Changes to a minibinder against a putative redox protein

The target is a putative redox protein from Lishizhenia, possibly a single domain of it.

Target sequence: MKLSLVKEQEKLDFNIYKAGDLVGRSTASAAVGGSDDGLRPMEMFASSLALCTSIDTVHILNKQRIFLEHFEVNIEAERVKDQVPAIFKEIILEFVITEEEHLAKVAKAVNLSINKYCSVRNMIKDEVKIETKIRLKE

Starting binder sequence: LSQEEKDEMIKFIKEQILDPLARIMPAFRREYERLAGLARAAGDTAMLAEIERAYNEATAPVSDAQDKATAATMDLEGGRVQ

Modelled complex:
Amino acid sequence: MKLSLVKEQEKLDFNIYKAGDLVGRSTASAAVGGSDDGLRPMEMFASSLALCTSIDTVHILNKQRIFLEHFEVNIEAERVKDQVPAIFKEIILEFVITEEEHLAKVAKAVNLSINKYCSVRNMIKDEVKIETKIRLKE
Amino acid sequence: LSQEEKDEMIKFIKEQILDPLARIMPAFRREYERLAGLARAAGDTAMLAEIERAYNEATAPVSDAQDKATAATMDLEGGRVQ
Repeated sequence: MKLSLVKEQEKLDFNIYKAGDLVGRSTASAAVGGSDDGLRPMEMFASSLALCTSIDTVHILNKQRIFLEHFEVNIEAERVKDQVPAIFKEIILEFVITEEEHLAKVAKAVNLSINKYCSVRNMIKDEVKIETKIRLKE
Repeated sequence: LSQEEKDEMIKFIKEQILDPLARIMPAFRREYERLAGLARAAGDTAMLAEIERAYNEATAPVSDAQDKATAATMDLEGGRVQ
């Protein structure tokens, strides 16, 4: 895997290239000269955990011939206060589906990923609290 | 094992274990829905709770077998999933 991040001329923002193709963009806060119109590094980190877990979860369910009509993950994260570096204290992943009959299977698949197969989770220190919730879409 | 051998084992587990187990689960669900519907029509909340308990007890071994077979294929796939 090879990626290139190239700083924009006027702002503390970066274009992300994979095999010469523009595939993404990262920003810093406006307070330090970024556009604040895209994902920040810590938001990309939290998103990578949610994506890794979600890919595993869907893959597990598909092996069992369960195909969800809707699959959504919401991320809430809190950083430690009054500390530098301010790492994450807690990351909460909320999975949202529409089929009540699949709640138990989704919960088991999420746990199988988080506890064993999610590569991103395995790179995170155990002191970071990771909580998972599953609910029906309202 | 070679990648080809791993892929053959994954295919075997899918076709001979996972797919047959997945065919069983809808039959349990259909019978549960039928019985639960009768209990609801009768307004019998105690019977509805018993039907749910029996369904969960009957399907738990199948679900556990599905999870174990799934994990075996995840182990063979390694870090290639995400």

Every outcome here rests on scoring the interface of a predicted structure, so both structures and outcomes are computed rather than measured.

What does E77R/V81H do to the starting design? The pair is far inferior by the score, so the starting design remains the current lead. The binder's Glu77 has a salt bridge to target Lys63 and a hydrogen bond to target His59, which binder Val81 also rests against. With the changes, the binder cannot be placed reliably, so its new contacts are unknown. Arginine may be repelled by Lys63, but the histidine could share the blame.

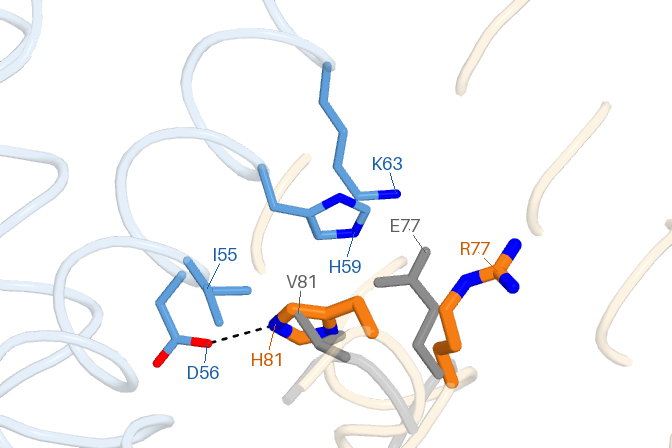
E77R/V81H beside target Ile55, Asp56, His59 and Lys63, with old side chains in gray, new ones in orange and target residues in blue. In every panel, a dashed line is a polar contact in that particular model; a bond that most other predictions lack is treated as absent in the text.

How does M74L/Q82L fare? It is inferior by the score and is dropped. Binder Leu74 touches target Ile60, Lys63 and Tyr117, just as methionine does. At the binder's tail, Leu82 stays against target Cys52 and Ile55 but cannot make glutamine's hydrogen bonds to Asp56 and the backbone of Tyr117. Losing those bonds is a plausible cause, though this step does not separate the two changes.

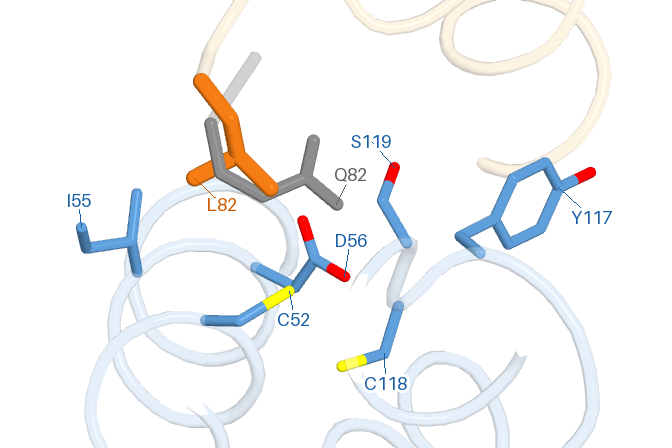
Q82L with target Cys52, Ile55, Asp56 and Tyr117.

What follows from Q66T/E77Q in the binder's second helix? By the score the result is far inferior, and the lead stays. Binder Thr66 still touches target Gln64 but lacks glutamine's hydrogen bond to Lys105. Binder Gln77 hydrogen-bonds to target His59 and Lys63, yet a neutral amide cannot keep the salt bridge. The binder's Ser63 and Asp67 also let go of target Lys105, and Asp67 loses its bond to Gln64, so the cost may reflect a wider loosening of polar contacts.

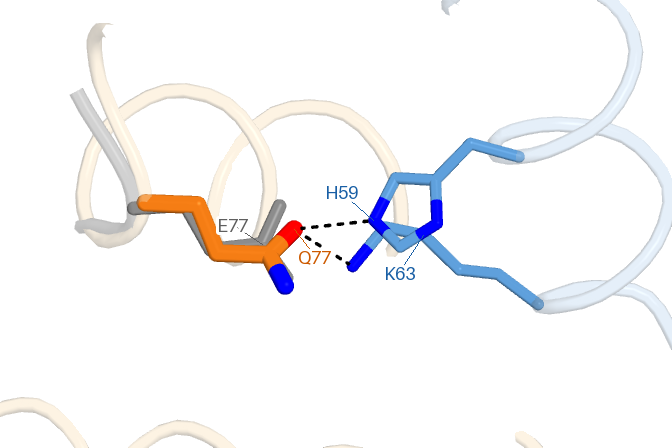
E77Q with target His59 and Lys63.

Where does K14E, in the binder's first helix, leave the design? It is superior by the score and becomes the current lead. Binder Lys14 holds a positive charge near the target's Arg65, whereas Glu14 forms a salt bridge with target Lys63. Reversing the charge probably helps in two ways, removing a repulsion and adding an attraction at the same basic patch.

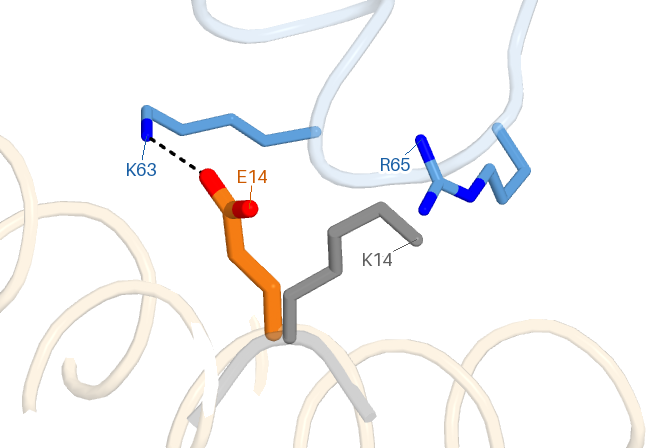
K14E with target Lys63 and Arg65.

With K14E carried forward, what comes of M74I/D75N? This step is inferior by the score, and neither change is kept. Binder Ile74 preserves the packing against target Ile60 and Tyr117. Binder Asn75 still hydrogen-bonds to Tyr117, but gives up aspartate's packing there and its salt bridge to target Lys116. Binder Ala71 also loses Tyr117, and binder Asp64 loses its bridge to target Lys108. The missing charge is a reasonable suspect, although the branched isoleucine may contribute.

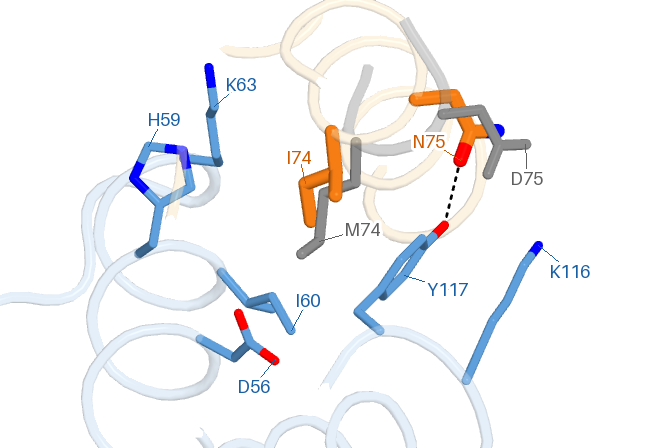
M74I/D75N with target Ile60, Lys63, Lys116 and Tyr117.

How does A71M/M74Y compare with the current lead? It proves inferior by the score and is set aside. Both larger side chains find more partners: binder Met71 reaches target Leu112 and Lys116, while binder Tyr74 reaches His59 and hydrogen-bonds to Asp56. Meanwhile binder Asp75 loses its bridge to Lys116 and its packing on target Tyr117, and binder Gln82 leaves target Ile55. The added bulk seems to disturb contacts worth more than those it creates.

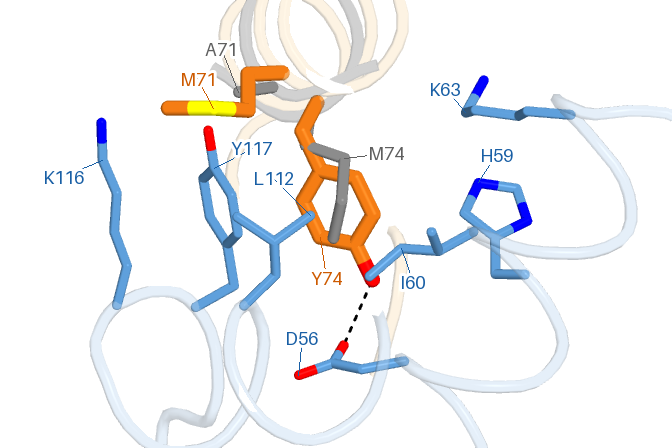
A71M/M74Y with target Asp56, His59, Ile60, Leu112, Lys116 and Tyr117.

What is the effect of A42R/A71E? The design is about level by the score, so the lead is unchanged. Binder position 42 has no lasting contact with the target as either residue. Binder Glu71 keeps the backbone hydrogen bond to target Tyr117 and leans on Leu112 in place of Tyr117. Its charge finds no salt bridge, so this looks like an even trade of packing partners.

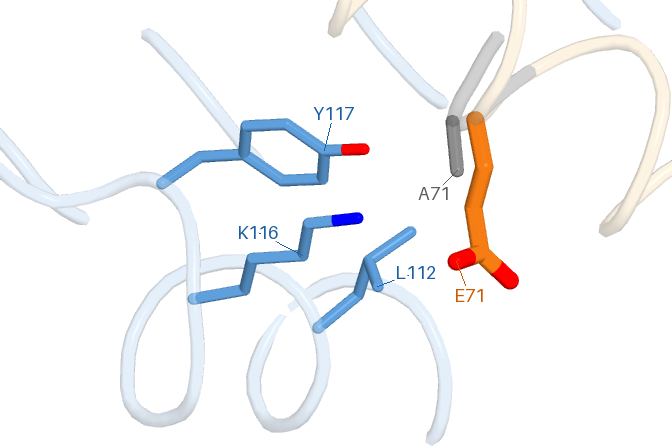
A71E with target Leu112, Lys116 and Tyr117.

What happens with D64E/D75T? The score marks it as inferior, and both aspartates stay. Binder Asp64 and Asp75 form salt bridges to target Lys108 and Lys116 respectively. Glu64 has the same charge but a longer chain and settles on no partner, while Thr75 only grazes target Lys116 and Tyr117. Either loss could matter, and the glutamate suggests that a charge needs suitable geometry as well as a suitable sign.

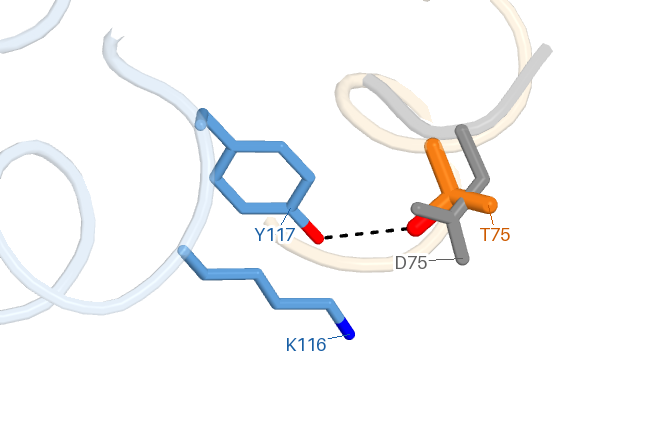
D75T with target Lys116 and Tyr117.

How does the design respond to T70A? It roughly ties the current lead by the score and is not adopted. Binder Thr70 lies against target Ile60 and Lys63 and hydrogen-bonds to Gln64, and alanine keeps only the Lys63 contact. However, binder Leu18 and Met74 now meet Lys63, and binder Ser63 gains a backbone hydrogen bond to target Lys105. These gains may offset what the smaller side chain gives up.

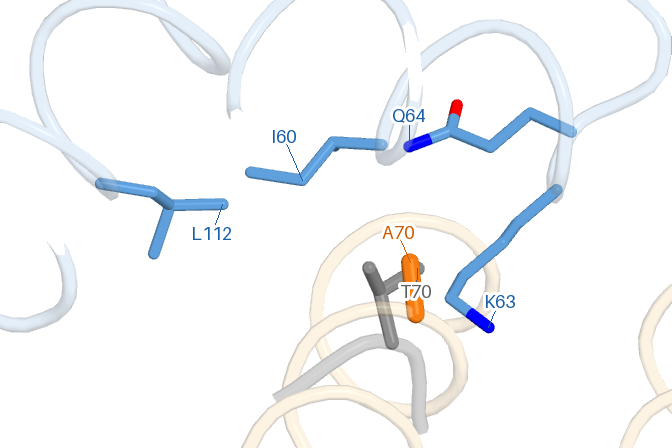
T70A with target Ile60, Lys63, Gln64 and Leu112.

What does S63E/Q66Y bring? A far inferior design by the score, which is discarded. Binder Glu63 turns serine's hydrogen bond to target Lys105 into a salt bridge, and binder Tyr66 bonds to the backbone of target Gln64 instead of to Lys105. Nearby, though, binder Asp64 loses its bridge to target Lys108, binder Asp67 its bond to Gln64, and binder Ala71 its packing on Tyr117. The two larger residues may keep the rest of the helix from seating well.

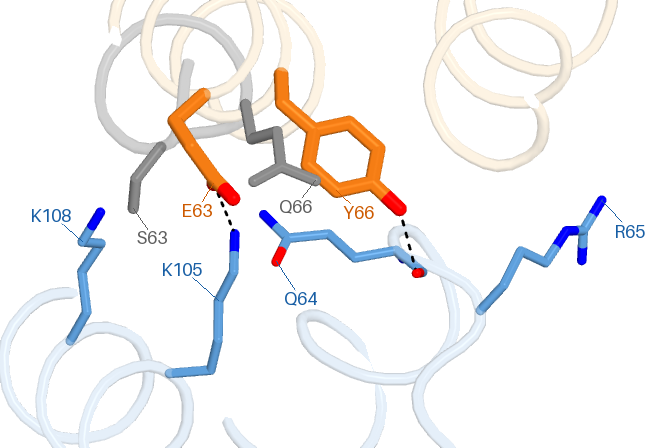
S63E/Q66Y with target Gln64, Arg65, Lys105 and Lys108.

Where does E77I stand? It is inferior by the score, so glutamate is retained. Isoleucine scarcely reaches target His59 and Lys63, and it can make neither the hydrogen bond nor the salt bridge of binder Glu77. Binder Thr73, one helical turn away, loses its hold on Lys63 too. As a single change, this is direct evidence that the predictions prefer the acid here to a branched hydrophobic residue.

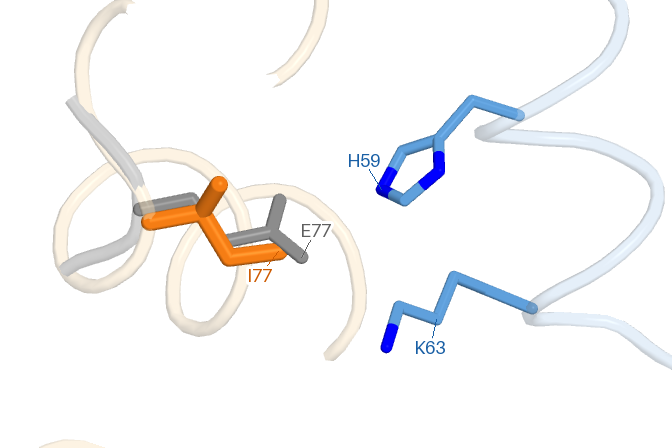
E77I with target His59 and Lys63.

What does M74Y do by itself? By the score it is far inferior, and methionine stays. Binder Tyr74 again adds contacts with target Asp56 and His59. Again binder Asp75 loses its bridge to target Lys116 and its packing on Tyr117, and binder Gln82 parts from target Ile55. Tyrosine alone is therefore enough to cause these losses, perhaps because its rigid ring crowds a site that suits flexible methionine. The milder setback of A71M/M74Y suggests that Met71 partly compensates in that pair.

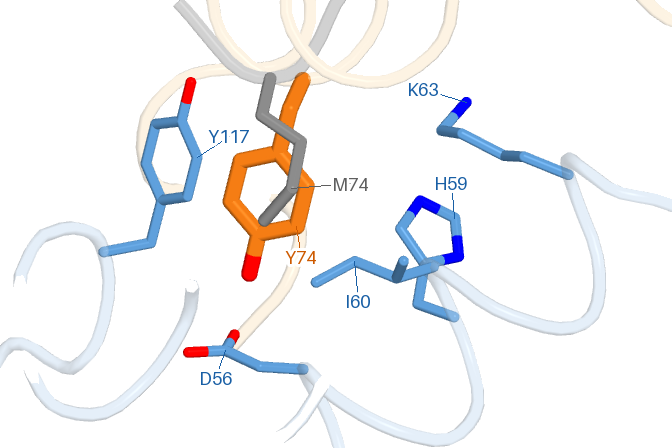
M74Y with target Asp56, His59, Ile60, Lys63 and Tyr117.

And how does A71E fare alone? It is essentially even by the score, leaving the lead in place. As before, binder Glu71 exchanges packing on target Tyr117 for packing on Leu112 and keeps the backbone hydrogen bond. The matching outcome implies that A42R has little effect in the earlier pair.

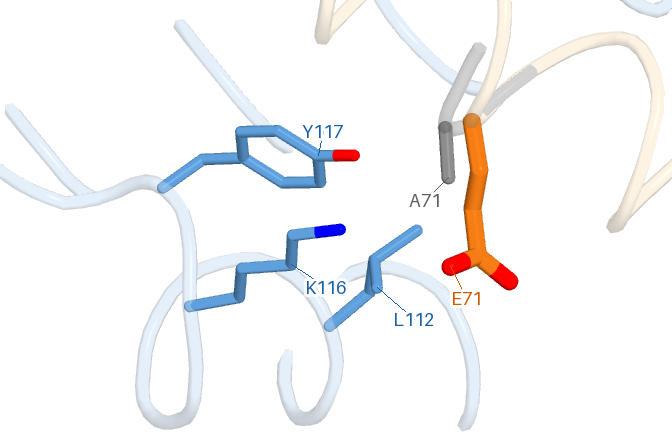
A71E with target Leu112, Lys116 and Tyr117.

What results from P26G/A71M? The pair is superior by the score, and both changes join K14E in the current lead. Binder Met71 reaches target Leu112 while keeping alanine's packing and backbone hydrogen bond with Tyr117. Binder Asp67 also comes against Leu112, and binder Ser63 gains a hydrogen bond to target Lys108. A flexible nonpolar chain spanning Leu112 and Tyr117 is the likelier source of the gain, consistent with its apparent benefit alongside M74Y. Binder position 26 makes no stable target contact before or after, but an indirect effect of glycine on the first helix cannot be excluded.

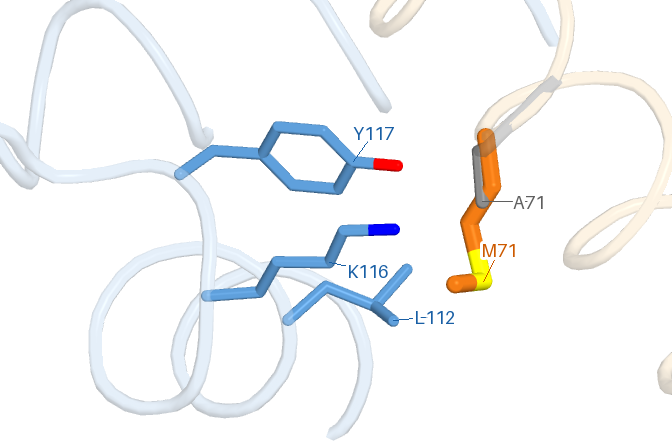
A71M with target Leu112, Lys116 and Tyr117.

How does E14Y compare with this new lead? It comes out inferior by the score and is not kept. Binder Tyr14 hydrogen-bonds to target Lys63 and lies against both Lys63 and Arg65, but glutamate's salt bridge is gone. Binder Asp67 also trades its contact with target Leu112 for a bridge to Lys105. The basic patch appears to reward a negative charge more than a broader neutral contact.

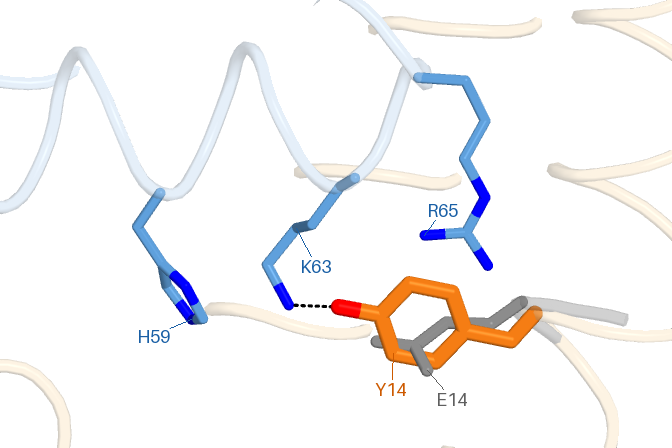
E14Y with target His59, Lys63 and Arg65.

What is the outcome of E33I/D75Q? This step is far inferior by the score, and the lead holds. Replacing binder Glu33 removes a negative charge near target Glu101, though isoleucine finds no regular contact. Binder Gln75 loses everything that aspartate has with target Lys116 and Tyr117, and binder Met71 loses its backbone bond to Tyr117. Position 75 is the likelier cause, since designs with asparagine or threonine there also fall behind, but each carries a second change.

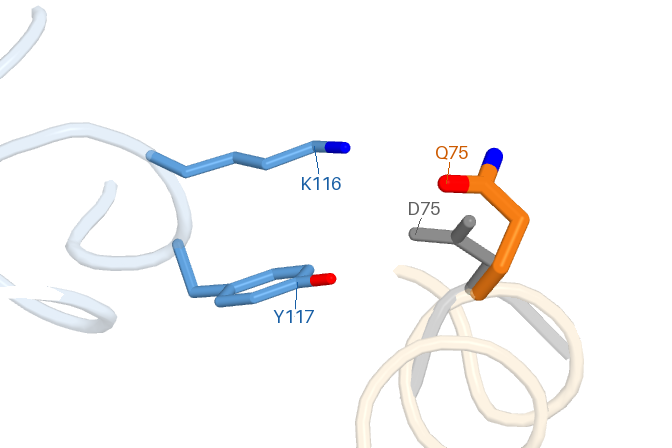
D75Q with target Lys116 and Tyr117.

How does E14R/G26N turn out? Inferior by the score, it leaves the current lead as it is. Binder Arg14 forfeits the salt bridge to target Lys63 and puts a positive charge back near Arg65. Binder Asn26, like glycine, has no consistent target contact. Although the changes are not separated, the result fits the pattern at position 14, where glutamate also outdoes lysine and tyrosine.

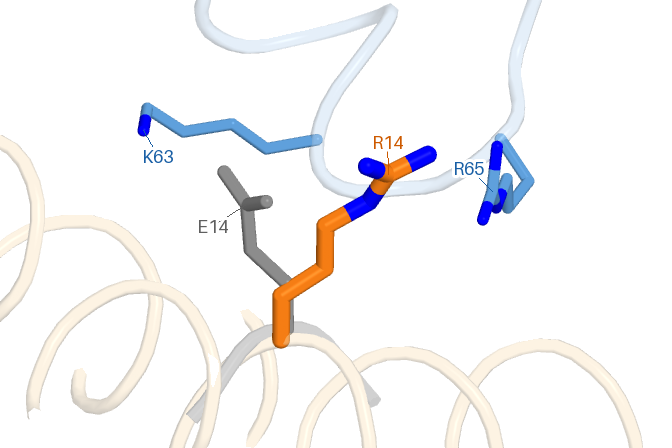
E14R with target Lys63 and Arg65.

What does R29M/T70V do? The design is inferior by the score, and neither change is carried forward. Binder Met29 touches target Glu101, as arginine does. Binder Val70 resembles threonine in shape and sits against target Ile60, Lys63 and Gln64, but has no hydroxyl to bond with Gln64. Binder Gln66 and Asp67 lose their Gln64 contacts as well, and binder Asp64 its bridge to target Lys108. Because T70A is tolerated, the missing hydroxyl alone is a poor explanation. The neighboring losses or R29M may matter more.

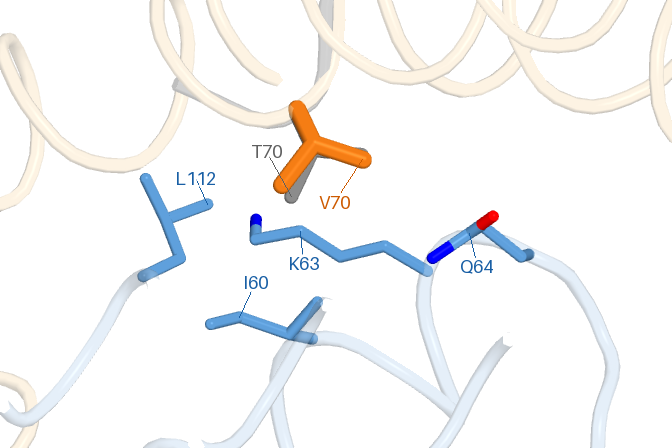
T70V with target Ile60, Lys63, Gln64 and Leu112.

The best design overall carries K14E/P26G/A71M. It is far superior to the start by the score, and its interface is predicted with confidence.

Final binder sequence: LSQEEKDEMIKFIEEQILDPLARIMGAFRREYERLAGLARAAGDTAMLAEIERAYNEATAPVSDAQDKATMATMDLEGGRVQ

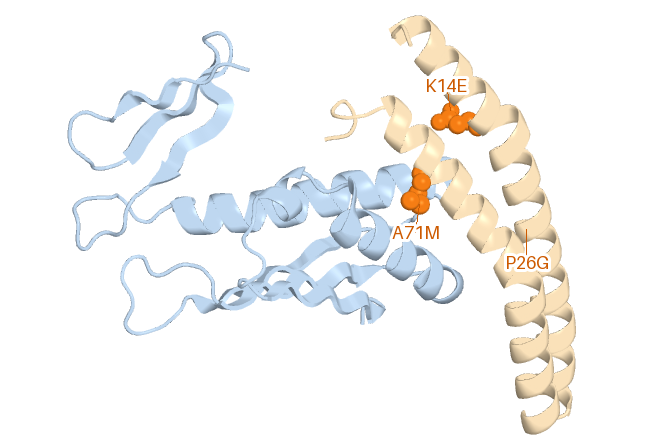
The whole final complex, with the target in pale blue, the binder in pale orange and the side chains changed by K14E/P26G/A71M as orange spheres.

Against this target, the predictions favor acidic side chains placed to meet its lysines. Binder Glu14 and Glu77 pair with target Lys63, binder Asp64 and Asp67 with target Lys108, and binder Asp75 with target Lys116. Between these charged sites they favor flexible nonpolar residues, with binder Met71 across target Leu112 and Tyr117 and binder Met74 against Ile60 and Tyr117. Neutral polar residues complete the modelled interface: binder Ser63 and Gln66 hydrogen-bond to target Lys105, and binder Gln82 to target Asp56, Ser119 and the Tyr117 backbone. Binder position 70 accepts either threonine or alanine.

The predictions disfavor a positive charge at binder position 14, tyrosine at 74 and loss of the acid at 77. Paired changes also argue, less directly, against replacing the binder's Asp75, stripping the polar group from its Gln82 or enlarging its positions 63 and 66. They favor added bulk where it reaches new target surface while leaving the surrounding salt bridges and hydrogen bonds in place.